Side-chain edits to a minibinder against a Flavobacteriaceae acyl-CoA thioesterase

A phenylalanine on an accessible β-strand marks the binding site on this acyl-CoA thioesterase from Flavobacteriaceae, next to a helical surface rich in polar and charged side chains. All structures and binding effects described here are computational predictions, not experimental measurements.

Target sequence: MNFKKTFEFSVTVTKDDLDEFNHVNNIRYIQWIQDIAKAHWQQIATEDIYNSYFWVVRKHIVDYKASAHLYDEVKITTKFMDAQGATAKSIIEMHNNSTQKIILKAETTWCLMATHTKRPTRVTKEIDAILN

Starting minibinder, 94 residues: RDPRKGAQAFVPFPFNISVAVYRDGLAAIYAGEFGRPDMRVVAVIPYEKNRRREVRLPDGFSVATALDERNRLTVTLTDPKGRRYRKSPPLEER

Co-folded model of the target and the binder:
């Protein structure tokens, strides 16, 4: 059994990511959290599960540790935590890829939704196994 | 049809763009939302040792492959604003 706990990619900072102080805009990091979560789900879900369920965000807790700047390469990693009821949490870290310094840590709470009802649904053992 | 079937690696990116990497040295670039019937191949590019290959896609996107001497493949999506998304998927040994 292969264990797939984490997913990662990197992203290069461009001018439109910056605020007026030439640091990455704090809202941009939240967009990147959502981008990597969608990519991670596309990597691990079967086609049937992807079409039968979707996740909606309930909560982001973001701890901004350091700034990122133009042309930095930001390595973004995510993993799902064990699910409880209809929710699961993901842990996200962002590091400067050159210096390995932490930029951000986040915890995002997701609610699993059934596509056909549009209502919250329990994370089954099958879905929980995909998240591990 | 699942684009991951038959590929040695699958690299999803934002913007409903993804890349399937095959053992024969080709990478297929898919456009369209995963799991939808209109998801389709829009380009195929090679990946070759010590070479970078790039293809332009509509709307200012591009995808590149770069394979180094240690057999590490890097796949890069560049968006219309020049933002690059990179992943180095594990490749099967052979």
């Amino acid at each position: 059994m292969n264990f797939k706990k984490t997913f990662e990619f990197s992203v290069t900072v461009t001018k439109d990511d910056l605020d007026e102080f030439n640091h990455v805009n704090n809202i941009r990091y939240i967009q990147w959290i959502q981008d990597i979560a969608k990519a991670h789900w596309q990597q691990i879900a079967t086609e049937d599960i992807y079409n039968s369920y979707f996740w909606v965000v309930r909560k982001h807790i973001v701890d901004y540790k350091a700034s990122a700047h133009l042309y930095d390469e930001v390595k973004i990693t995510t993993k799902f935590m064990d699910a409880q009821g209809a929710t699961a949490k993901s842990i996200i870290e962002m590091h400067n890829n050159s210096t390995q310094k932490i930029i951000l840590k986040a915890e995002t709470t997701w609610c699993l939704m059934a596509t056909h009802t549009k209502r919250p649904t329990r994370v089954t053992k099958e879905i929980d196994a995909i998240l591990n | 049809r699942d684009p991951r079937k038959g590929a040695q690696a699958f690299v999803p990116f934002p913007f409903n763009i993804s890349v399937a990497v095959y053992r024969d040295g080709l990478a297929a670039i898919y456009a369209g939302e995963f799991g939808r019937p209109d998801m389709r191949v829009v380009a195929v590019i090679p990946y070759e040792k010590n070479r970078r290959r790039e293809v332009r896609l509509p709307d200012g996107f591009s995808v590149a492959t770069a394979l180094d001497e240690r057999n590490r493949l890097t796949v890069t999506l560049t968006d219309p604003k020049g933002r690059r998304y990179r992943k180095s998927p594990p490749l099967e040994e052979r």

In the starting design, binder R84 and R86 pair their backbones with target T12 and S10. The phenylalanine, target F9, meets binder P14 and Y85, while binder R4, F10, P12 and F34 gather around target Q42 and Q43. Each mutant is made from and compared with the current lead, initially this design.

The R84T+Y85R mutant should bind the target far less tightly than the current lead. No reliable bound arrangement emerges. Binder R84 originally rests on target T12, and binder Y85 covers target F9 and V11. Losing that aromatic cover is a plausible cause, although this pair cannot separate the edits.

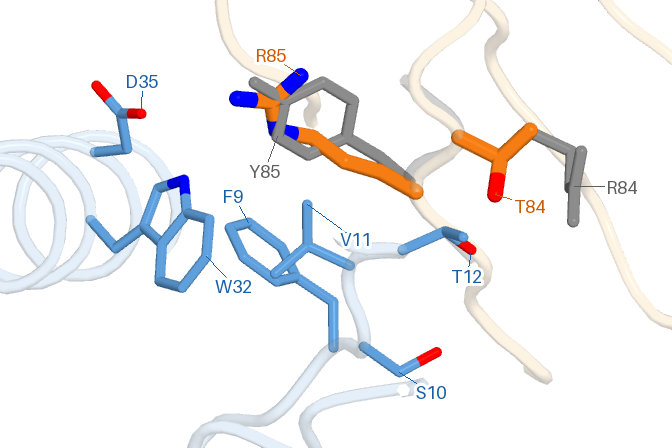
R84T+Y85R overlaid on the earlier pose near target F9, V11 and T12, with old side chains gray, new ones orange and target residues blue. Here and below, any dashes link polar atoms that lie close in one sampled model; the discussion ignores those that don't recur across predictions.

Given Y85R alone, the model would expect greatly diminished binding. The binder again has no dependable placement, so this edit suffices to disrupt the modelled complex. A charged arginine is probably a poor substitute for a ring lying against the nonpolar target residues F9 and V11.

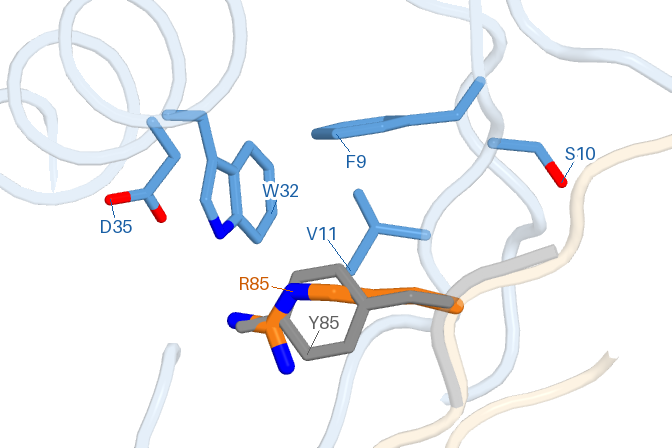
Y85R overlaid on the earlier pose near target F9, V11 and W32.

F34Y+K87Q is predicted to render the binder far more potent at binding the target. Y34 keeps the contacts with target Q42 and Y50, extends to T46 and E47, and hydrogen-bonds to the A45 backbone, presumably through its new hydroxyl. Binder Q87 gives up a hydrogen bond to the target E8 backbone but lies against F9 as well as F7. Either edit may account for the gain, and both pass into the current lead.

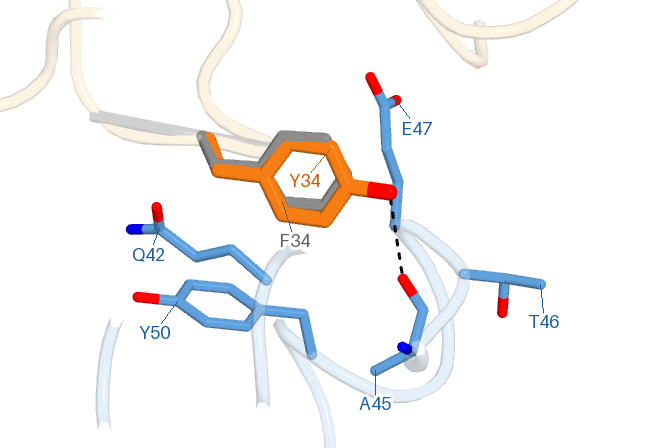
F34Y with target Q42, A45, T46, E47 and Y50.

The D2S+R83I mutant shows much poorer predicted binding. S2 removes a negative charge near target E47, and binder E33 gains a salt bridge to target K38. However, I83 retains only packing against target T14, losing arginine's hydrogen bond there, its contact with V11 and its salt bridges to D16 and D17. Those losses probably outweigh the gains.

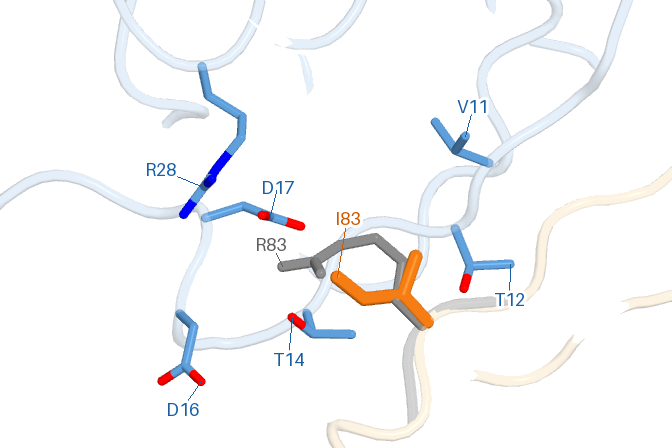
R83I with target V11, T14, D16 and D17.

In silico, the affinity of the F10I+R84F mutant declines sharply relative to the current lead. Binder position 10 keeps its backbone hydrogen bond to target Q43, position 84 stays paired with target T12, and Y34 gains a hydrogen bond to the target E47 backbone. The contacts do not explain the decline.

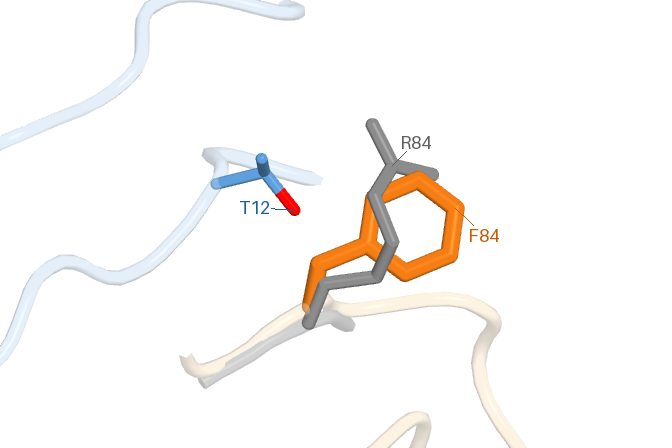
R84F beside target T12.

The R4V+Y34T mutant should bind less tightly than the current lead. Valine loses arginine's hydrogen bonds to the backbone of target Q43 and A45, while threonine only grazes target Q42 and Y50. Both replacements appear too short to reach across to this surface.

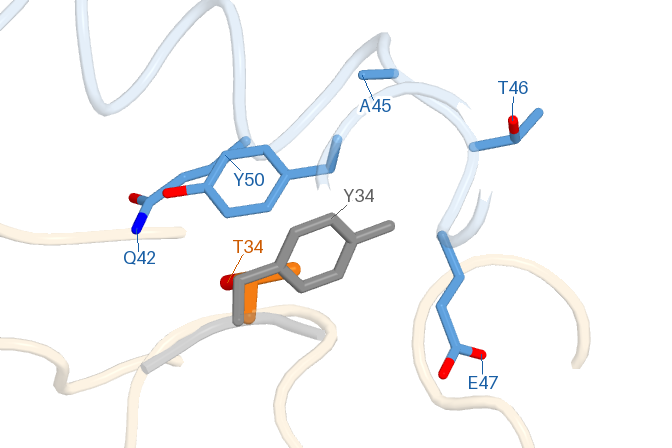
Y34T with target Q42, A45, E47 and Y50.

Given R1I+R4V, the model would expect diminished binding. Neither new side chain holds a lasting contact with the target. Because binder R1 only brushes target E47, the lost hydrogen bonds of binder R4 are the likelier cause, though R4V is not tested alone.

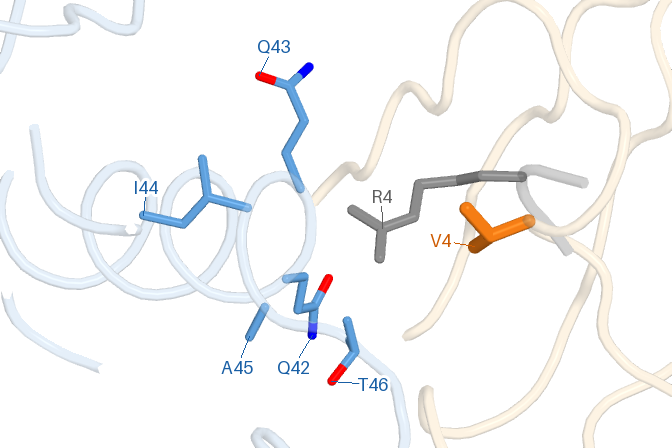
R4V with target Q42, Q43 and A45.

F10H+P14K renders the binder far less potent in the prediction. H10 preserves the backbone hydrogen bond to target Q43, and K14 forms a salt bridge with target D35 but abandons F9. Binder P12 also loses target F7, and binder Y34 loses target A45 and T46. The new charge pair apparently cannot compensate for this wider loosening.

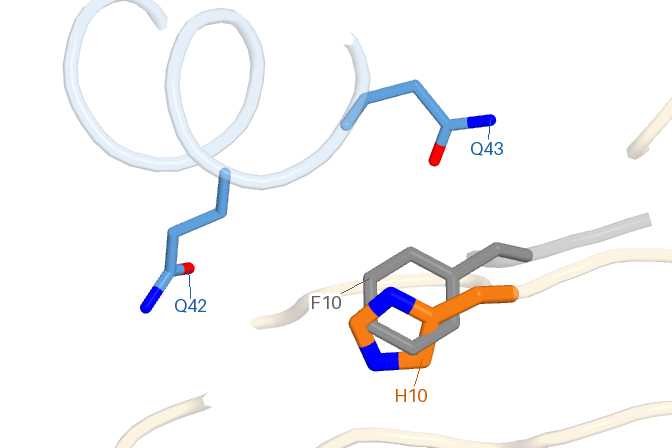
F10H beside target Q42 and Q43.

The R84K+Q87D mutant shows poorer computed binding. K84 maintains backbone pairing with target T12 but no longer packs against it. D87 only skims target E8 and F9, where glutamine lies against F7 and F9. Lost packing at either position could contribute, as could an acid placed near target E8.

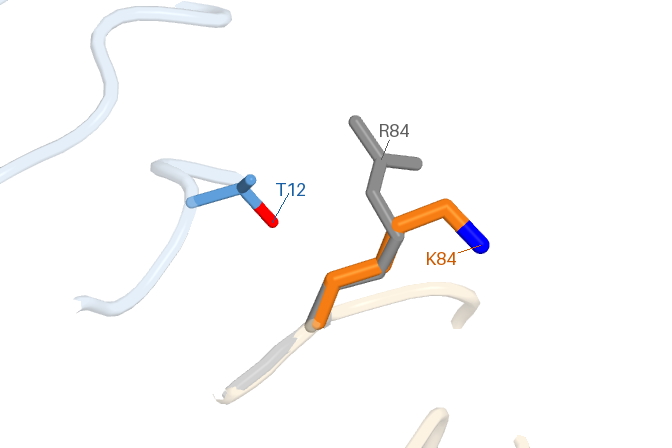
R84K beside target T12.

In silico, the affinity of the Q87R mutant falls far below that of the current lead. Arginine still contacts target F7 and F9 and restores the hydrogen bond to the E8 backbone, so the contacts offer no clear explanation. Positive charge may be unwelcome here, which would also fit the earlier gain when binder K87 is replaced.

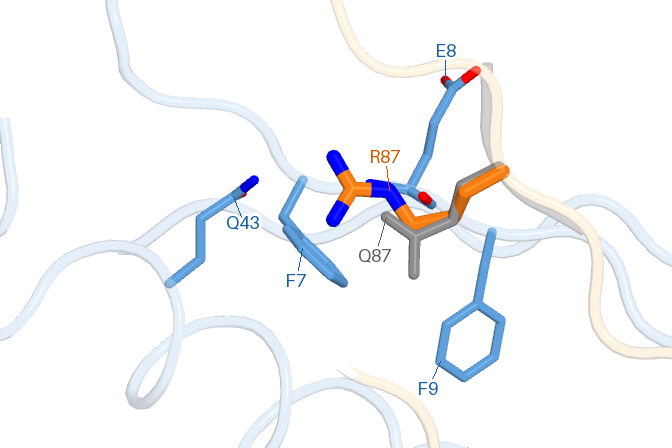
Q87R with target F7, E8 and F9.

The F13E+K81M mutant should bind far less tightly than the current lead. Its position on the target is uncertain. Methionine cannot reproduce the salt bridge from binder K81 to target D16. Binder F13 scarcely meets target Q42, but exchanging its ring for a charge might disturb the binder's own structure.

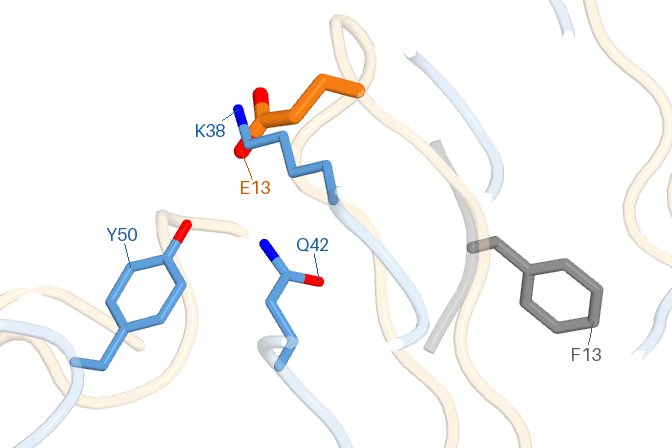
F13E overlaid on the earlier pose near target K38, Q42 and Y50.

Given R4K+E33D, the model would expect improved binding. K4 keeps the hydrogen bonds to the backbone of target Q43 and A45, adds that of Q42 and rests against Q43. Whereas E33 hardly reaches target Y50, D33 packs against it, hydrogen-bonds to Q42 and Y50, and forms a salt bridge with K38. Binder N16 also gains a hydrogen bond to target K38, while binder Y34 loses its bond to target A45. The shorter acid seems better placed, but the contributions cannot be separated. This mutant becomes the current lead.

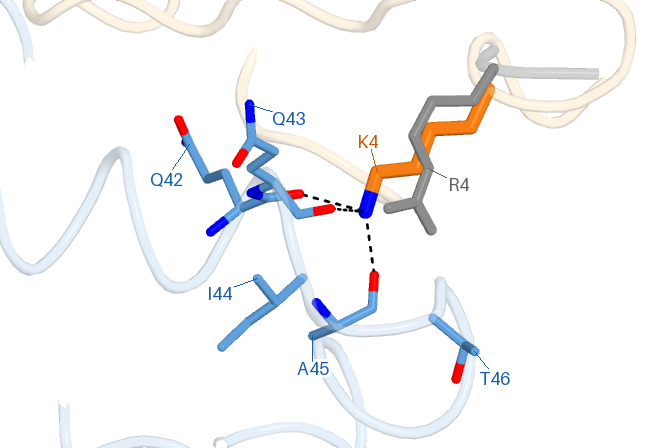
R4K with target Q42, Q43 and A45.

P12I+P14A is expected to render the binder far less potent. No trustworthy complex is obtained. In the current lead, P12 nestles among target F7, A39, Q42 and Q43, and P14 meets target F9 and D35. The prolines probably provide both compact packing and a constrained backbone.

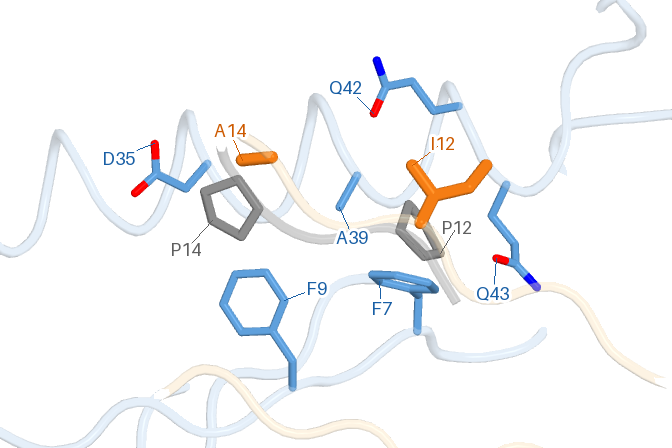
P12I+P14A with target F7, F9, D35, A39 and Q43.

The Y34F+L57V mutant shows much poorer modelled binding. It cannot be placed with confidence. Phenylalanine lacks the hydroxyl that presumably links Y34 to the target E47 backbone. Binder L57 has no persistent target contact, so shortening it could act through the fold, and the loss cannot be assigned to the hydroxyl alone.

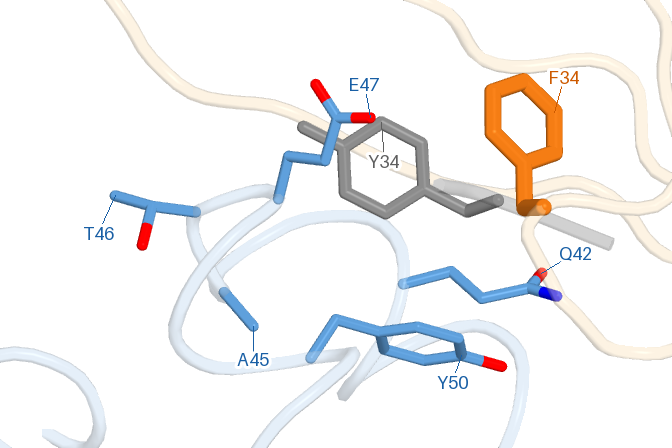
Y34F overlaid on the earlier pose near target Q42, E47 and Y50.

In silico, the affinity of the K4E+Q87Y mutant drops steeply relative to the current lead. The bound geometry is unresolved. Glutamate cannot donate the hydrogen bonds that lysine offers to the backbone carbonyls of target Q42, Q43 and A45, and tyrosine may crowd target F7 and F9.

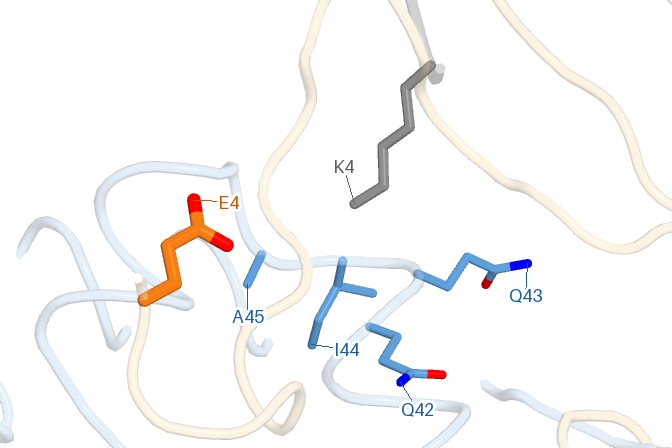
K4E overlaid on the earlier pose near target Q42, Q43 and A45.

The R83H mutant should bind more tightly than the current lead. Histidine preserves packing with target V11 and T14 and the hydrogen bond to T14. It trades the salt bridges to target D16 and D17 for packing and a hydrogen bond with D17, and removes a like charge near target R28. Unlike isoleucine, it may relieve repulsion while still satisfying polar neighbours. The edit joins the current lead.

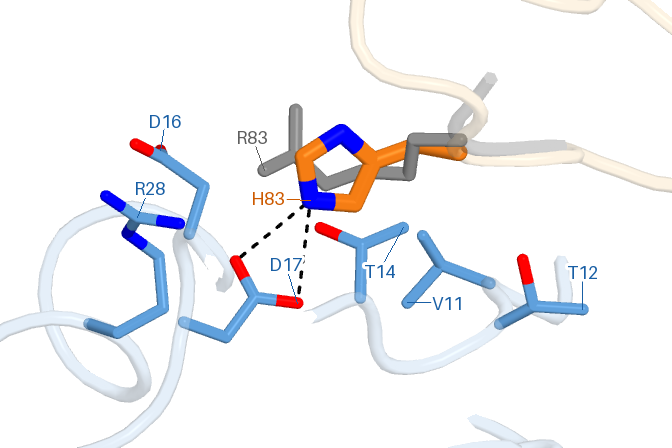
R83H with target V11, T14, D17 and R28.

Given N16T+G82L, the model would expect greatly diminished binding. No convincing pose results. Threonine may fail to reproduce the hydrogen bond from binder N16 to target K38, while leucine adds bulk where glycine lightly approaches target T12 and T14.

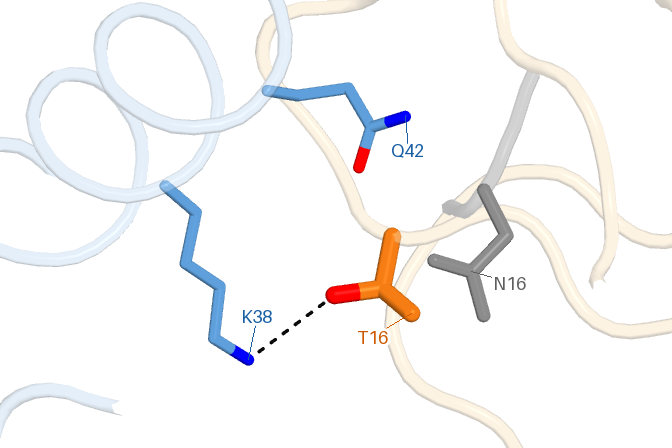
N16T with target K38 and Q42.

Q87L is computed to render the binder far less potent. Without a reliable pose, leucine's contacts are unknown. Although glutamine lies against the aromatic target residues F7 and F9, hydrophobicity appears insufficient here, and its unbranched stem or neutral amide may matter.

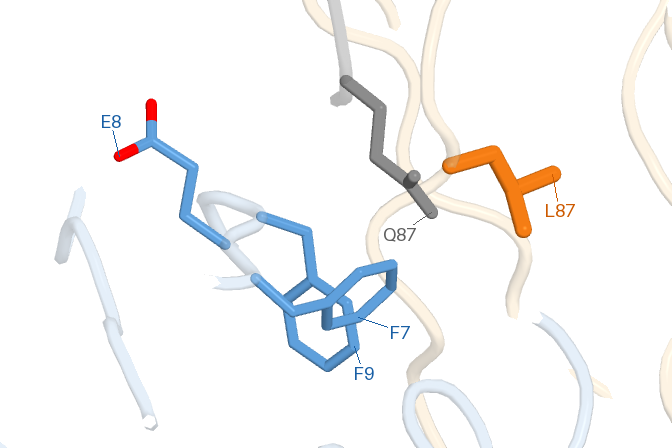
Q87L overlaid on the earlier pose near target F7, E8 and F9.

The N16S+D33H mutant shows much poorer predicted binding. The model settles on no credible complex. Both edits alter partners of target K38: serine shortens one, and histidine removes the other's negative charge. The polar network extending to target Q42 and Y50 probably suffers as a result.

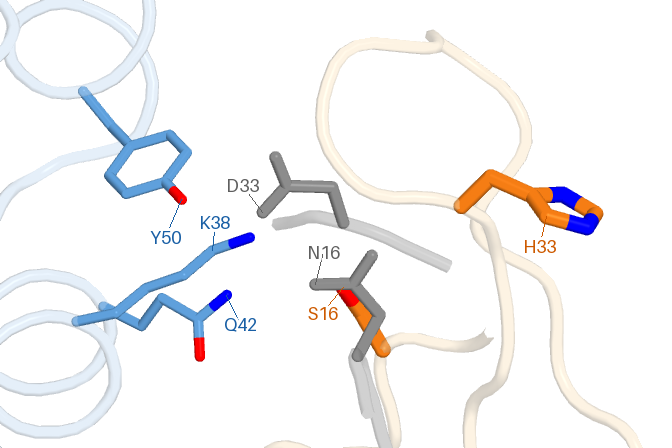
N16S+D33H overlaid on the earlier pose near target K38, Q42 and Y50.

The best design overall carries R4K+E33D+F34Y+R83H+K87Q. It is predicted to bind far better than the starting design, with a confidently modelled interface.

Final sequence: RDPKKGAQAFVPFPFNISVAVYRDGLAAIYAGDYGRPDMRVVAVIPYEKNRRREVRLPDGFSVATALDERNRLTVTLTDPKGHRYRQSPPLEER

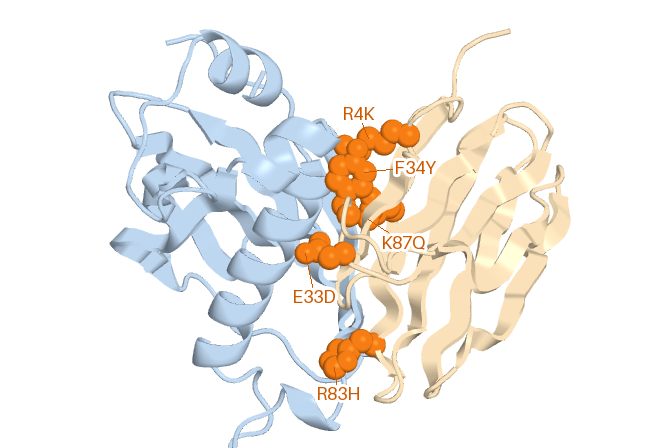
The whole final complex, with the target pale blue, the binder pale orange and side chains that differ from the start as orange spheres.

Along the target's strand, the predictions favor backbone pairing through binder R84 and R86, an aromatic ring at 85 over target F9 and V11, and prolines at binder positions 12 and 14. They prefer glutamine at 87 and histidine at 83, the latter hydrogen-bonding to target T14 and D17. On the helical side, they favor lysine at 4 facing the target's backbone carbonyls, aspartate at 33 with asparagine at 16 around target K38, and tyrosine at 34 against target Y50. The clearest binder edits to avoid are arginine at 85 and arginine or leucine at 87. Paired edits also caution against valine or glutamate at 4, isoleucine at 83, a small side chain at 34 and replacing the prolines, even when a new salt bridge appears.